The target was the bacterial small ribosomal subunit protein uS10.

Target sequence: MSSKDIRIRLKSFDHALLDRTTFEIVRLAKSAGAKIKGAISLPRRIQRFTFNKSPHVNKKSREQFEIRTHKRLVIITNPTPQTIEVLTKITLAPGVDVQIN

Starting nanobody, numbered sequentially along the chain: EVQLVESGGGLVQPGGSLTLSCAASGFTSPISLMAWYRQAPGKKRELVAGIVRGGAAGYMDSVKGRFTISRDNAKNSVYLQMNSLRAEDTAVYYCAATPDGPDRYWYWGQGTLVTVSS

Predicted complex (target, then binder):
Amino acid sequence: MSSKDIRIRLKSFDHALLDRTTFEIVRLAKSAGAKIKGAISLPRRIQRFTFNKSPHVNKKSREQFEIRTHKRLVIITNPTPQTIEVLTKITLAPGVDVQIN
Amino acid sequence: EVQLVESGGGLVQPGGSLTLSCAASGFTSPISLMAWYRQAPGKKRELVAGIVRGGAAGYMDSVKGRFTISRDNAKNSVYLQMNSLRAEDTAVYYCAATPDGPDRYWYWGQGTLVTVSS
């Protein structure tokens, strides 16, 4: 009977931080003997917002900005007991949202 | 306020069984990882078993085959079925949990004592 897979979903506004965190998780899981179905980049989420800097004075003062949420999926197949131990010890940088299923 | 409340500890003879329970409350996001740790007198606290929300679990070598961790996600509860207990299993057992999100803090219960008399 095969072990259940562990699915780790990571998201962050900071793609470089996200990639470093993803790399660390993959490195630690491999060192614990787990098998990885790579770090998969998921479609990013982009939210765009428009507002006026000065609504009563100048219509040309409209601004747009966007918030981009970068996403990664790491699938750990055949997790070992050491894999669970590693996951309990991971210290993640602030700004990375982690969901482990 | 996050709380973890363990129960089920007690005195048991070698070869006996106990079930530990832990109820979590006050979490504002789903709990990604739940675990049982133990600390024997004069020893460092050690991971006994851990389980992710999807059900994958891991065990320290000395308890593999004797202990089973499970969780009820609807009740935010984790359980440890301990069978074939040995004197070296005597310890205070702690429930621990960490939620999804950027707040990767571990929350701990107060502990429940398990004594296996020889």

All structures and binding outcomes here were computed predictions, not measurements.

## Trial 1: S29F

The CDR1 mutation S29F left predicted affinity essentially unchanged. Neither serine nor phenylalanine made a lasting contact with the target, so the ring apparently had nothing to engage. Elsewhere, binder Asp100 gained a hydrogen bond to the backbone of target Ile100, without evident benefit. The starting nanobody remained the working design.

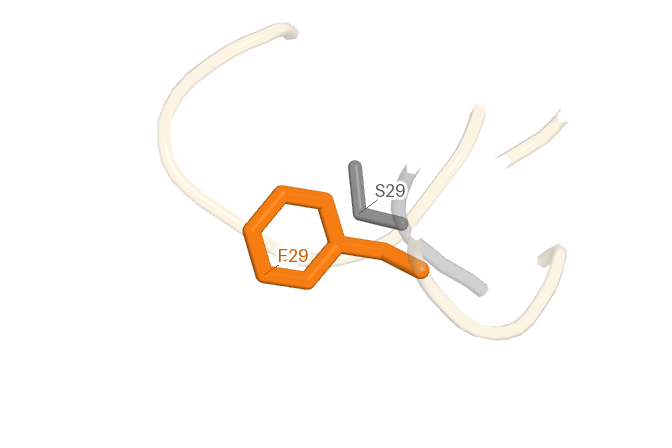
S29F, with the old side chain in gray and the new in orange; target residues, blue in close-ups, were too distant to draw. Here and below, any dashes link polar atoms that lie close in one sampled model; the text goes by what most predictions agree on, which may be fewer bonds.

## Trial 2: V52I

V52I, in CDR2, was predicted to impair binding and was dropped. Val52 had nestled against target Ile6, Ile100 and Asn101, whereas the isoleucine variant could not be placed reliably. Isoleucine is only one carbon larger, which suggested a tight space, although no dependable structure showed a clash.

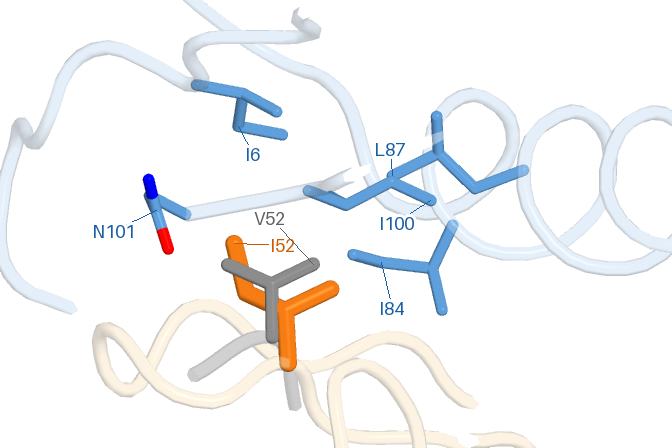
V52I with target Ile6, Ile84, Leu87, Ile100 and Asn101.

## Trial 3: S32G and D103T

With S32G in CDR1 and D103T in CDR3, predicted affinity rose. Ser32 had rested against target Ile100, which glycine only grazed, and position 103 had no stable target contact before or after. Binder Asp100 gained a hydrogen bond to the target Ile100 backbone, while the backbone of binder Gly101 lost one to target Asp97.

Glycine may have let CDR1 settle more comfortably, but the contacts gave no clear explanation, and this trial could not separate the mutations. Both entered the working design.

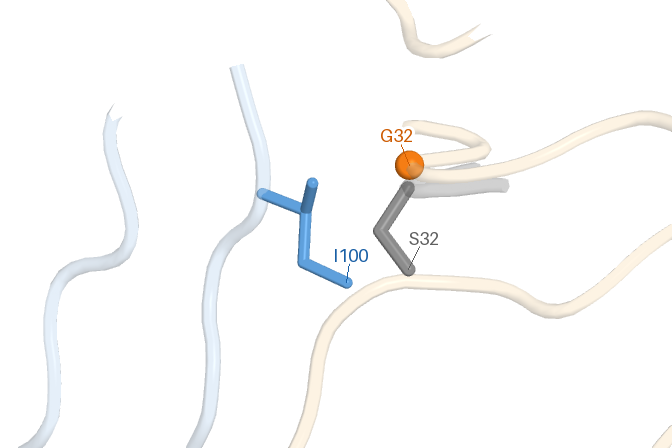
S32G beside target Ile100.

## Trial 4: V52Y

Predicted affinity fell sharply with V52Y, which was discarded. Valine had fitted against target Ile6, Ile100 and Asn101, but tyrosine gave no trustworthy binding arrangement. A moderate penalty for isoleucine and a large one for an aromatic ring were consistent with limited room at this CDR2 position.

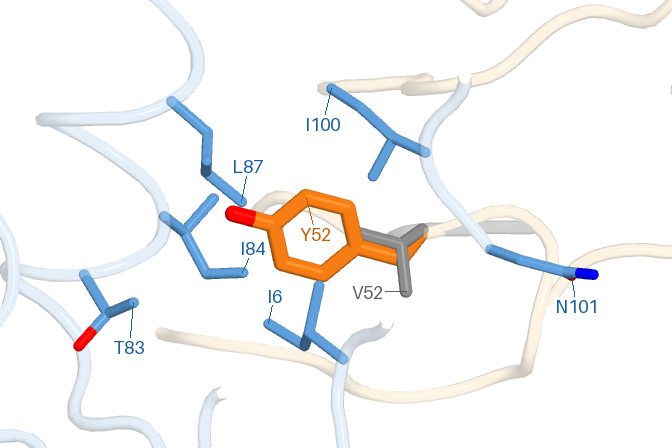
V52Y laid onto the earlier design's pose, with target Ile6, Thr83, Ile84, Leu87, Ile100 and Asn101.

## Trial 5: G55W

The CDR2 variant G55W was predicted to bind much worse, so glycine stayed. Gly55 had only brushed target Lys4, and with tryptophan the complex could not be modelled with confidence. Glycine allows backbone angles that other residues resist, so the mutation may have distorted the loop or added bulk that could not be accommodated.

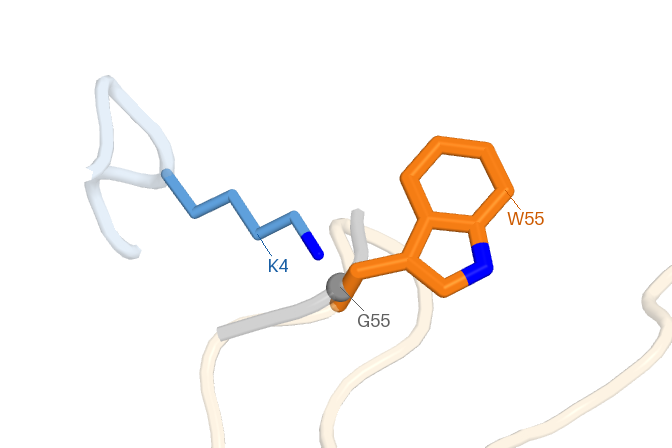
G55W near target Lys4.

## Trial 6: G58A

G58A, in CDR2, was predicted to improve binding and joined the working design. Gly58 had made only glancing contact with target Pro81 and Ile84, while alanine sat against Thr80 and Pro81, where a target loop enters a helix. The added methyl group probably filled a small gap there.

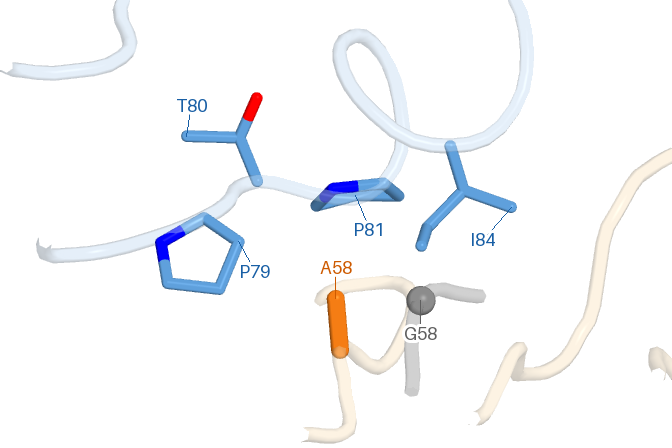
G58A with target Pro79, Thr80, Pro81 and Ile84.

## Trial 7: A58G and Y105R

Combining A58G in CDR2 with Y105R in CDR3 lowered predicted affinity, and neither was kept. Position 58 gave up its close fit with target Thr80 and Pro81 and again skimmed Pro81 and Ile84. Neither residue at binder position 105 engaged the target consistently.

Other contacts shifted: binder Leu47 lost target Pro81 and Ile84, and binder Leu33 moved from Ile84 to Leu87 and Thr88 on the same helix. Given trial 6, losing the alanine methyl likely contributed, while the effect of Y105R alone remained unknown.

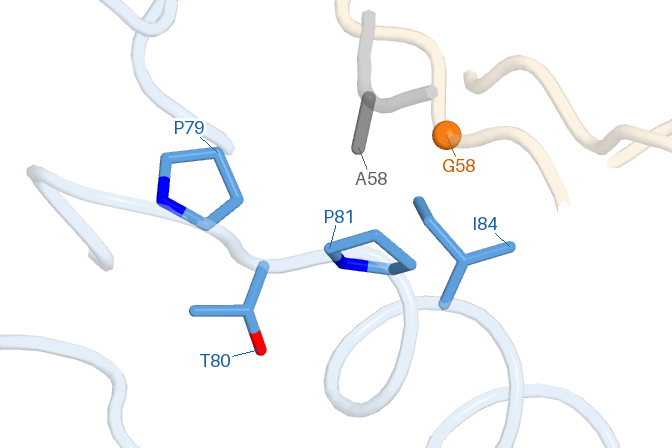
A58G with target Pro79, Thr80, Pro81 and Ile84.

## Trial 8: G55Y

G55Y was predicted to be harmful and was set aside. Despite its size, tyrosine made only the marginal contact with target Lys4 that glycine had. Together with the tryptophan result, this suggested that the CDR2 loop needed glycine's flexibility or small size here.

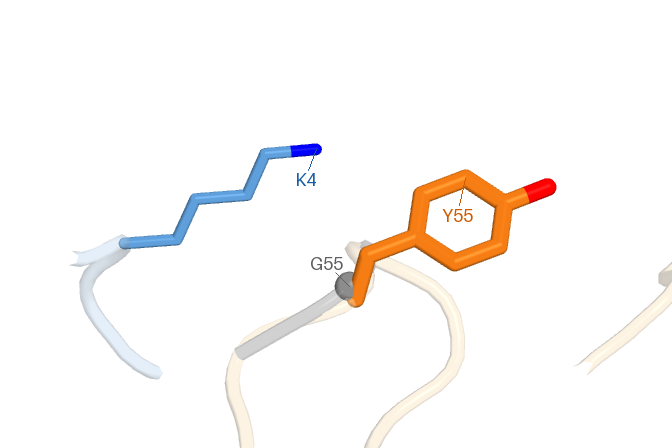
G55Y near target Lys4.

## Trial 9: D100E

Predicted affinity was far lower after the CDR3 mutation D100E, so aspartate was retained. Binder Asp100 had lain against target Gln99 and hydrogen-bonded to the backbone of target Ile100. Glutamate lost both interactions and scarcely reached target Ile100 and Asn101. Since the charge was the same, the extra methylene probably carried the carboxylate out of position along this strand. New contacts from binder Leu33 to target Thr88 and binder Ala58 to target Pro79 did not compensate.

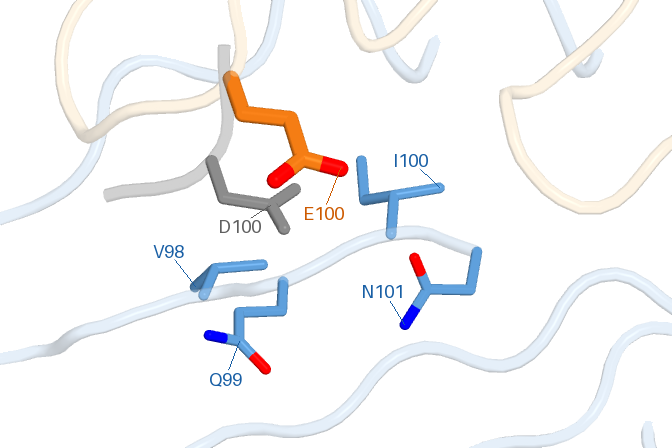
D100E with target Val98, Gln99, Ile100 and Asn101.

## Trial 10: V52T

V52T was predicted to be harmless but offered no advantage, and valine stayed. Threonine preserved the contacts with target Ile6, Ile100 and Asn101 and added a hydrogen bond to the Asn101 backbone. Binder Ala56 also met target Ile6. Threonine closely matches valine in shape, so size seemed to matter more than polarity here. The new bond may merely have repaid the cost of taking a hydroxyl out of water.

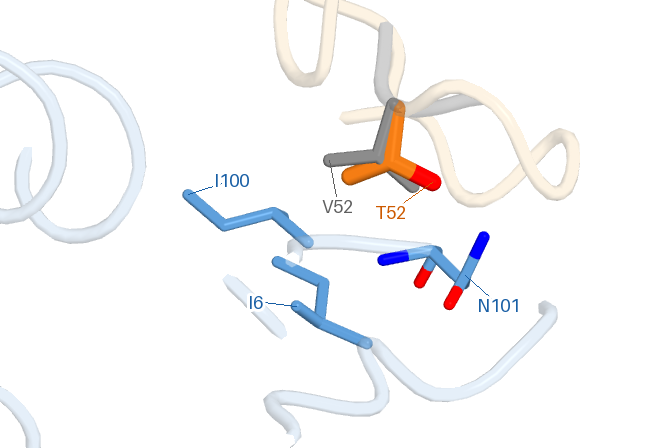
V52T with target Ile6, Ile100 and Asn101.

## Trial 11: W106L

The CDR3 variant W106L was predicted to bind better and became the working design. Leucine leaned on target Thr88, as tryptophan had. The gains appeared elsewhere, with binder Leu33 reaching target Leu87 and Thr88, and binder Pro102 reaching target Asp97. A smaller hydrophobic side chain may have let the neighbouring loops seat more closely.

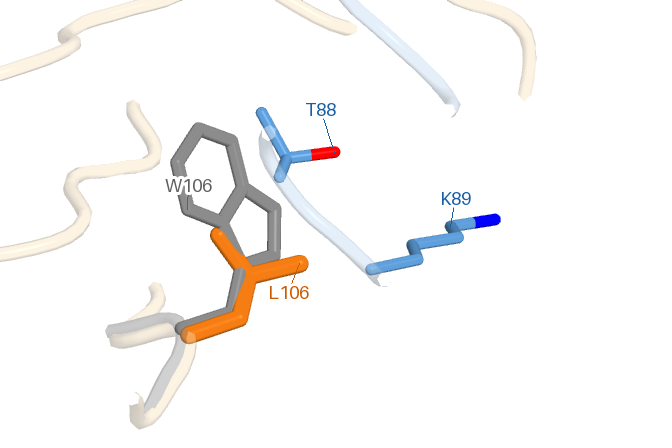
W106L with target Thr88 and Lys89.

## Trial 12: T103D

The reversion T103D made little difference to predicted affinity, and threonine was kept. Neither residue held a contact with the target. Binder Arg104 gained a hydrogen bond to the target Ile90 backbone, while framework Tyr37 lost its packing against target Glu85. This tolerance at position 103 pointed to S32G as the likelier source of the gain in trial 3, although the design had changed since then.

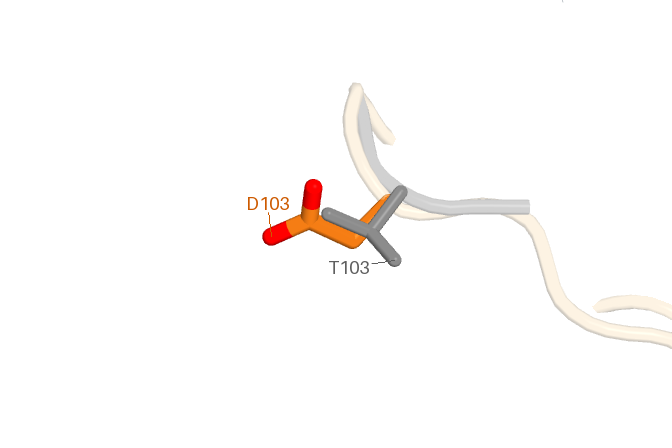
T103D, with no target residue near enough to draw.

## Trial 13: A58H and P102T

Together, A58H in CDR2 and P102T in CDR3 were predicted to impair binding severely, and both were dropped. Histidine exchanged alanine's contacts with target Thr80 and Pro81 for Ile6, Pro79 and Ile84. Binder Thr102 kept proline's contact with target Asp97 and added Val96, while binder Tyr37 no longer rested against target Glu85.

Histidine may have been too large for the gap that suited alanine, or removing proline may have loosened CDR3. Neither mutation was tested alone.

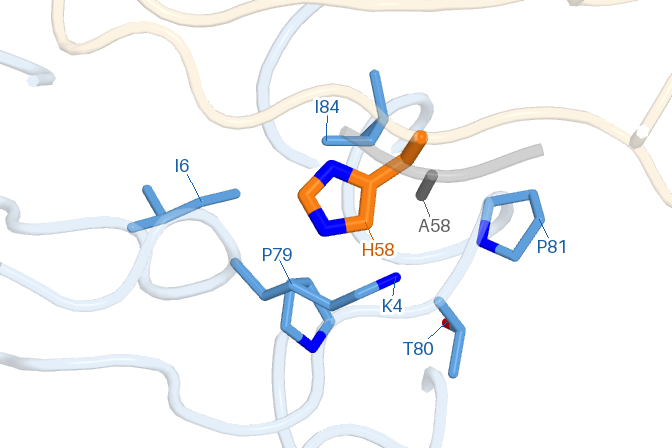
A58H with target Lys4, Ile6, Pro79, Thr80, Pro81 and Ile84.

## Trial 14: V52T

Repeated on the working design carrying Leu106, V52T again left predicted affinity about level and was not adopted. Threonine kept valine's partners and bonded to the target Asn101 backbone as before. Nearby gains, including a hydrogen bond from the binder Gly54 backbone to target Lys4, came with losses such as the contact between binder Arg53 and target Asn101. The interface appeared to rearrange without a net benefit.

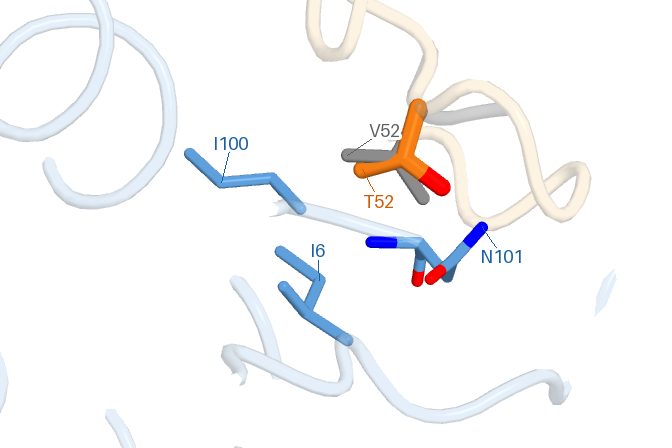
V52T beside target Ile6, Ile100 and Asn101.

## Trial 15: R53K and G54D

The CDR2 pair R53K and G54D was predicted to be neutral and was not carried forward. Lysine maintained arginine's contact with target Asn101 and added a hydrogen bond to the target Ile100 backbone. Binder Asp54 lay against Asn101, which glycine had hardly touched, and its backbone bonded to target Lys4. These polar interactions may have done little more than replace bonds to water, or the mutations may have offset each other.

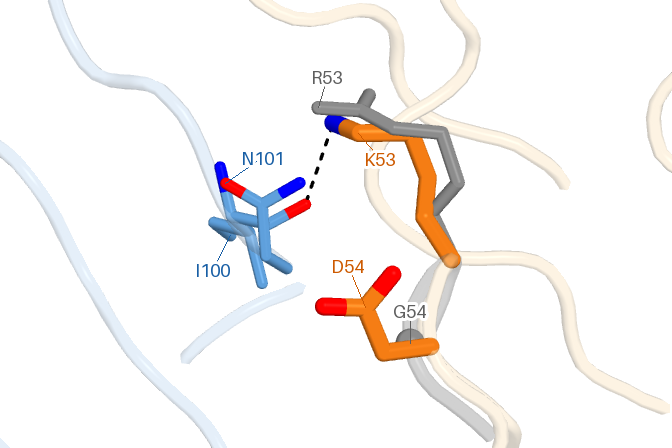
R53K and G54D with target Ile100 and Asn101.

## Trial 16: G101I and R104I

Predicted affinity fell when CDR3 received G101I and R104I, so neither was retained. Gly101 had formed a backbone-to-backbone hydrogen bond with target Val98, which isoleucine only grazed. Binder Arg104 had bonded to the target Leu87 backbone and lain against Leu92 and Val98, whereas its replacement made faint contact with target Thr88 and Ile90.

A branched residue at 101 may have disturbed the backbone pairing, and isoleucine at 104 lacked arginine's reach and polar tip. Either loss could have explained the result.

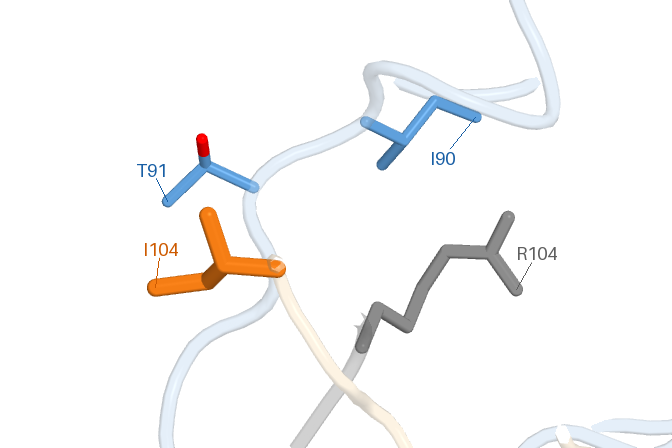
R104I with target Ile90 and Thr91, the old binder laid onto the new pose.

## The final design and what the target favored

The best design overall came from trial 11 and carried S32G, G58A, D103T and W106L. It was predicted to bind far better than the starting nanobody, with moderate confidence in the modelled interface.

Final sequence: EVQLVESGGGLVQPGGSLTLSCAASGFTSPIGLMAWYRQAPGKKRELVAGIVRGGAAAYMDSVKGRFTISRDNAKNSVYLQMNSLRAEDTAVYYCAATPDGPTRYLYWGQGTLVTVSS

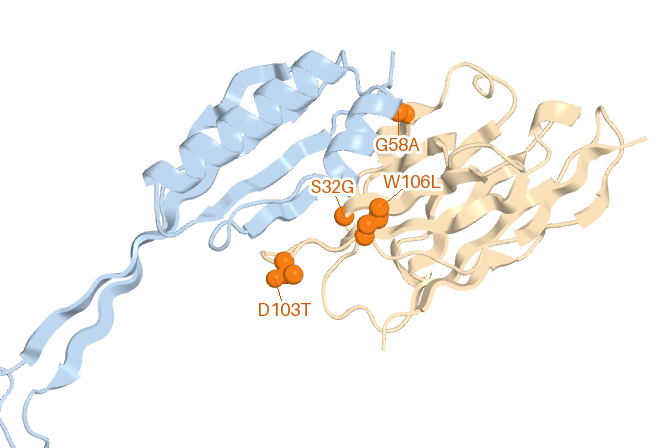
The final complex, with the target in pale blue, the binder in pale orange and side chains differing from the start as orange spheres.

The predictions favored a binder that engaged both the target helix from Pro81 to Lys89 and the strand from Asp97 to Asn101. Binder Leu33, Tyr37 and Leu47 lined the helix, with Tyr37 hydrogen-bonding to target Glu85 and Thr88, although these binder positions were never varied. Compact hydrophobic side chains suited this surface, namely alanine at binder position 58 and leucine at 106.

Along the strand, the predictions favored a valine-sized residue at binder position 52 and the short reach of aspartate at 100. They also supported glycine at 32 and keeping binder Gly101, Pro102 and Arg104, though these were changed only in paired mutations. Binder positions 29 and 103 tolerated the substitutions tried. The changes to avoid, as modelled, were enlarging residue 52, putting an aromatic ring in place of Gly55, and lengthening Asp100.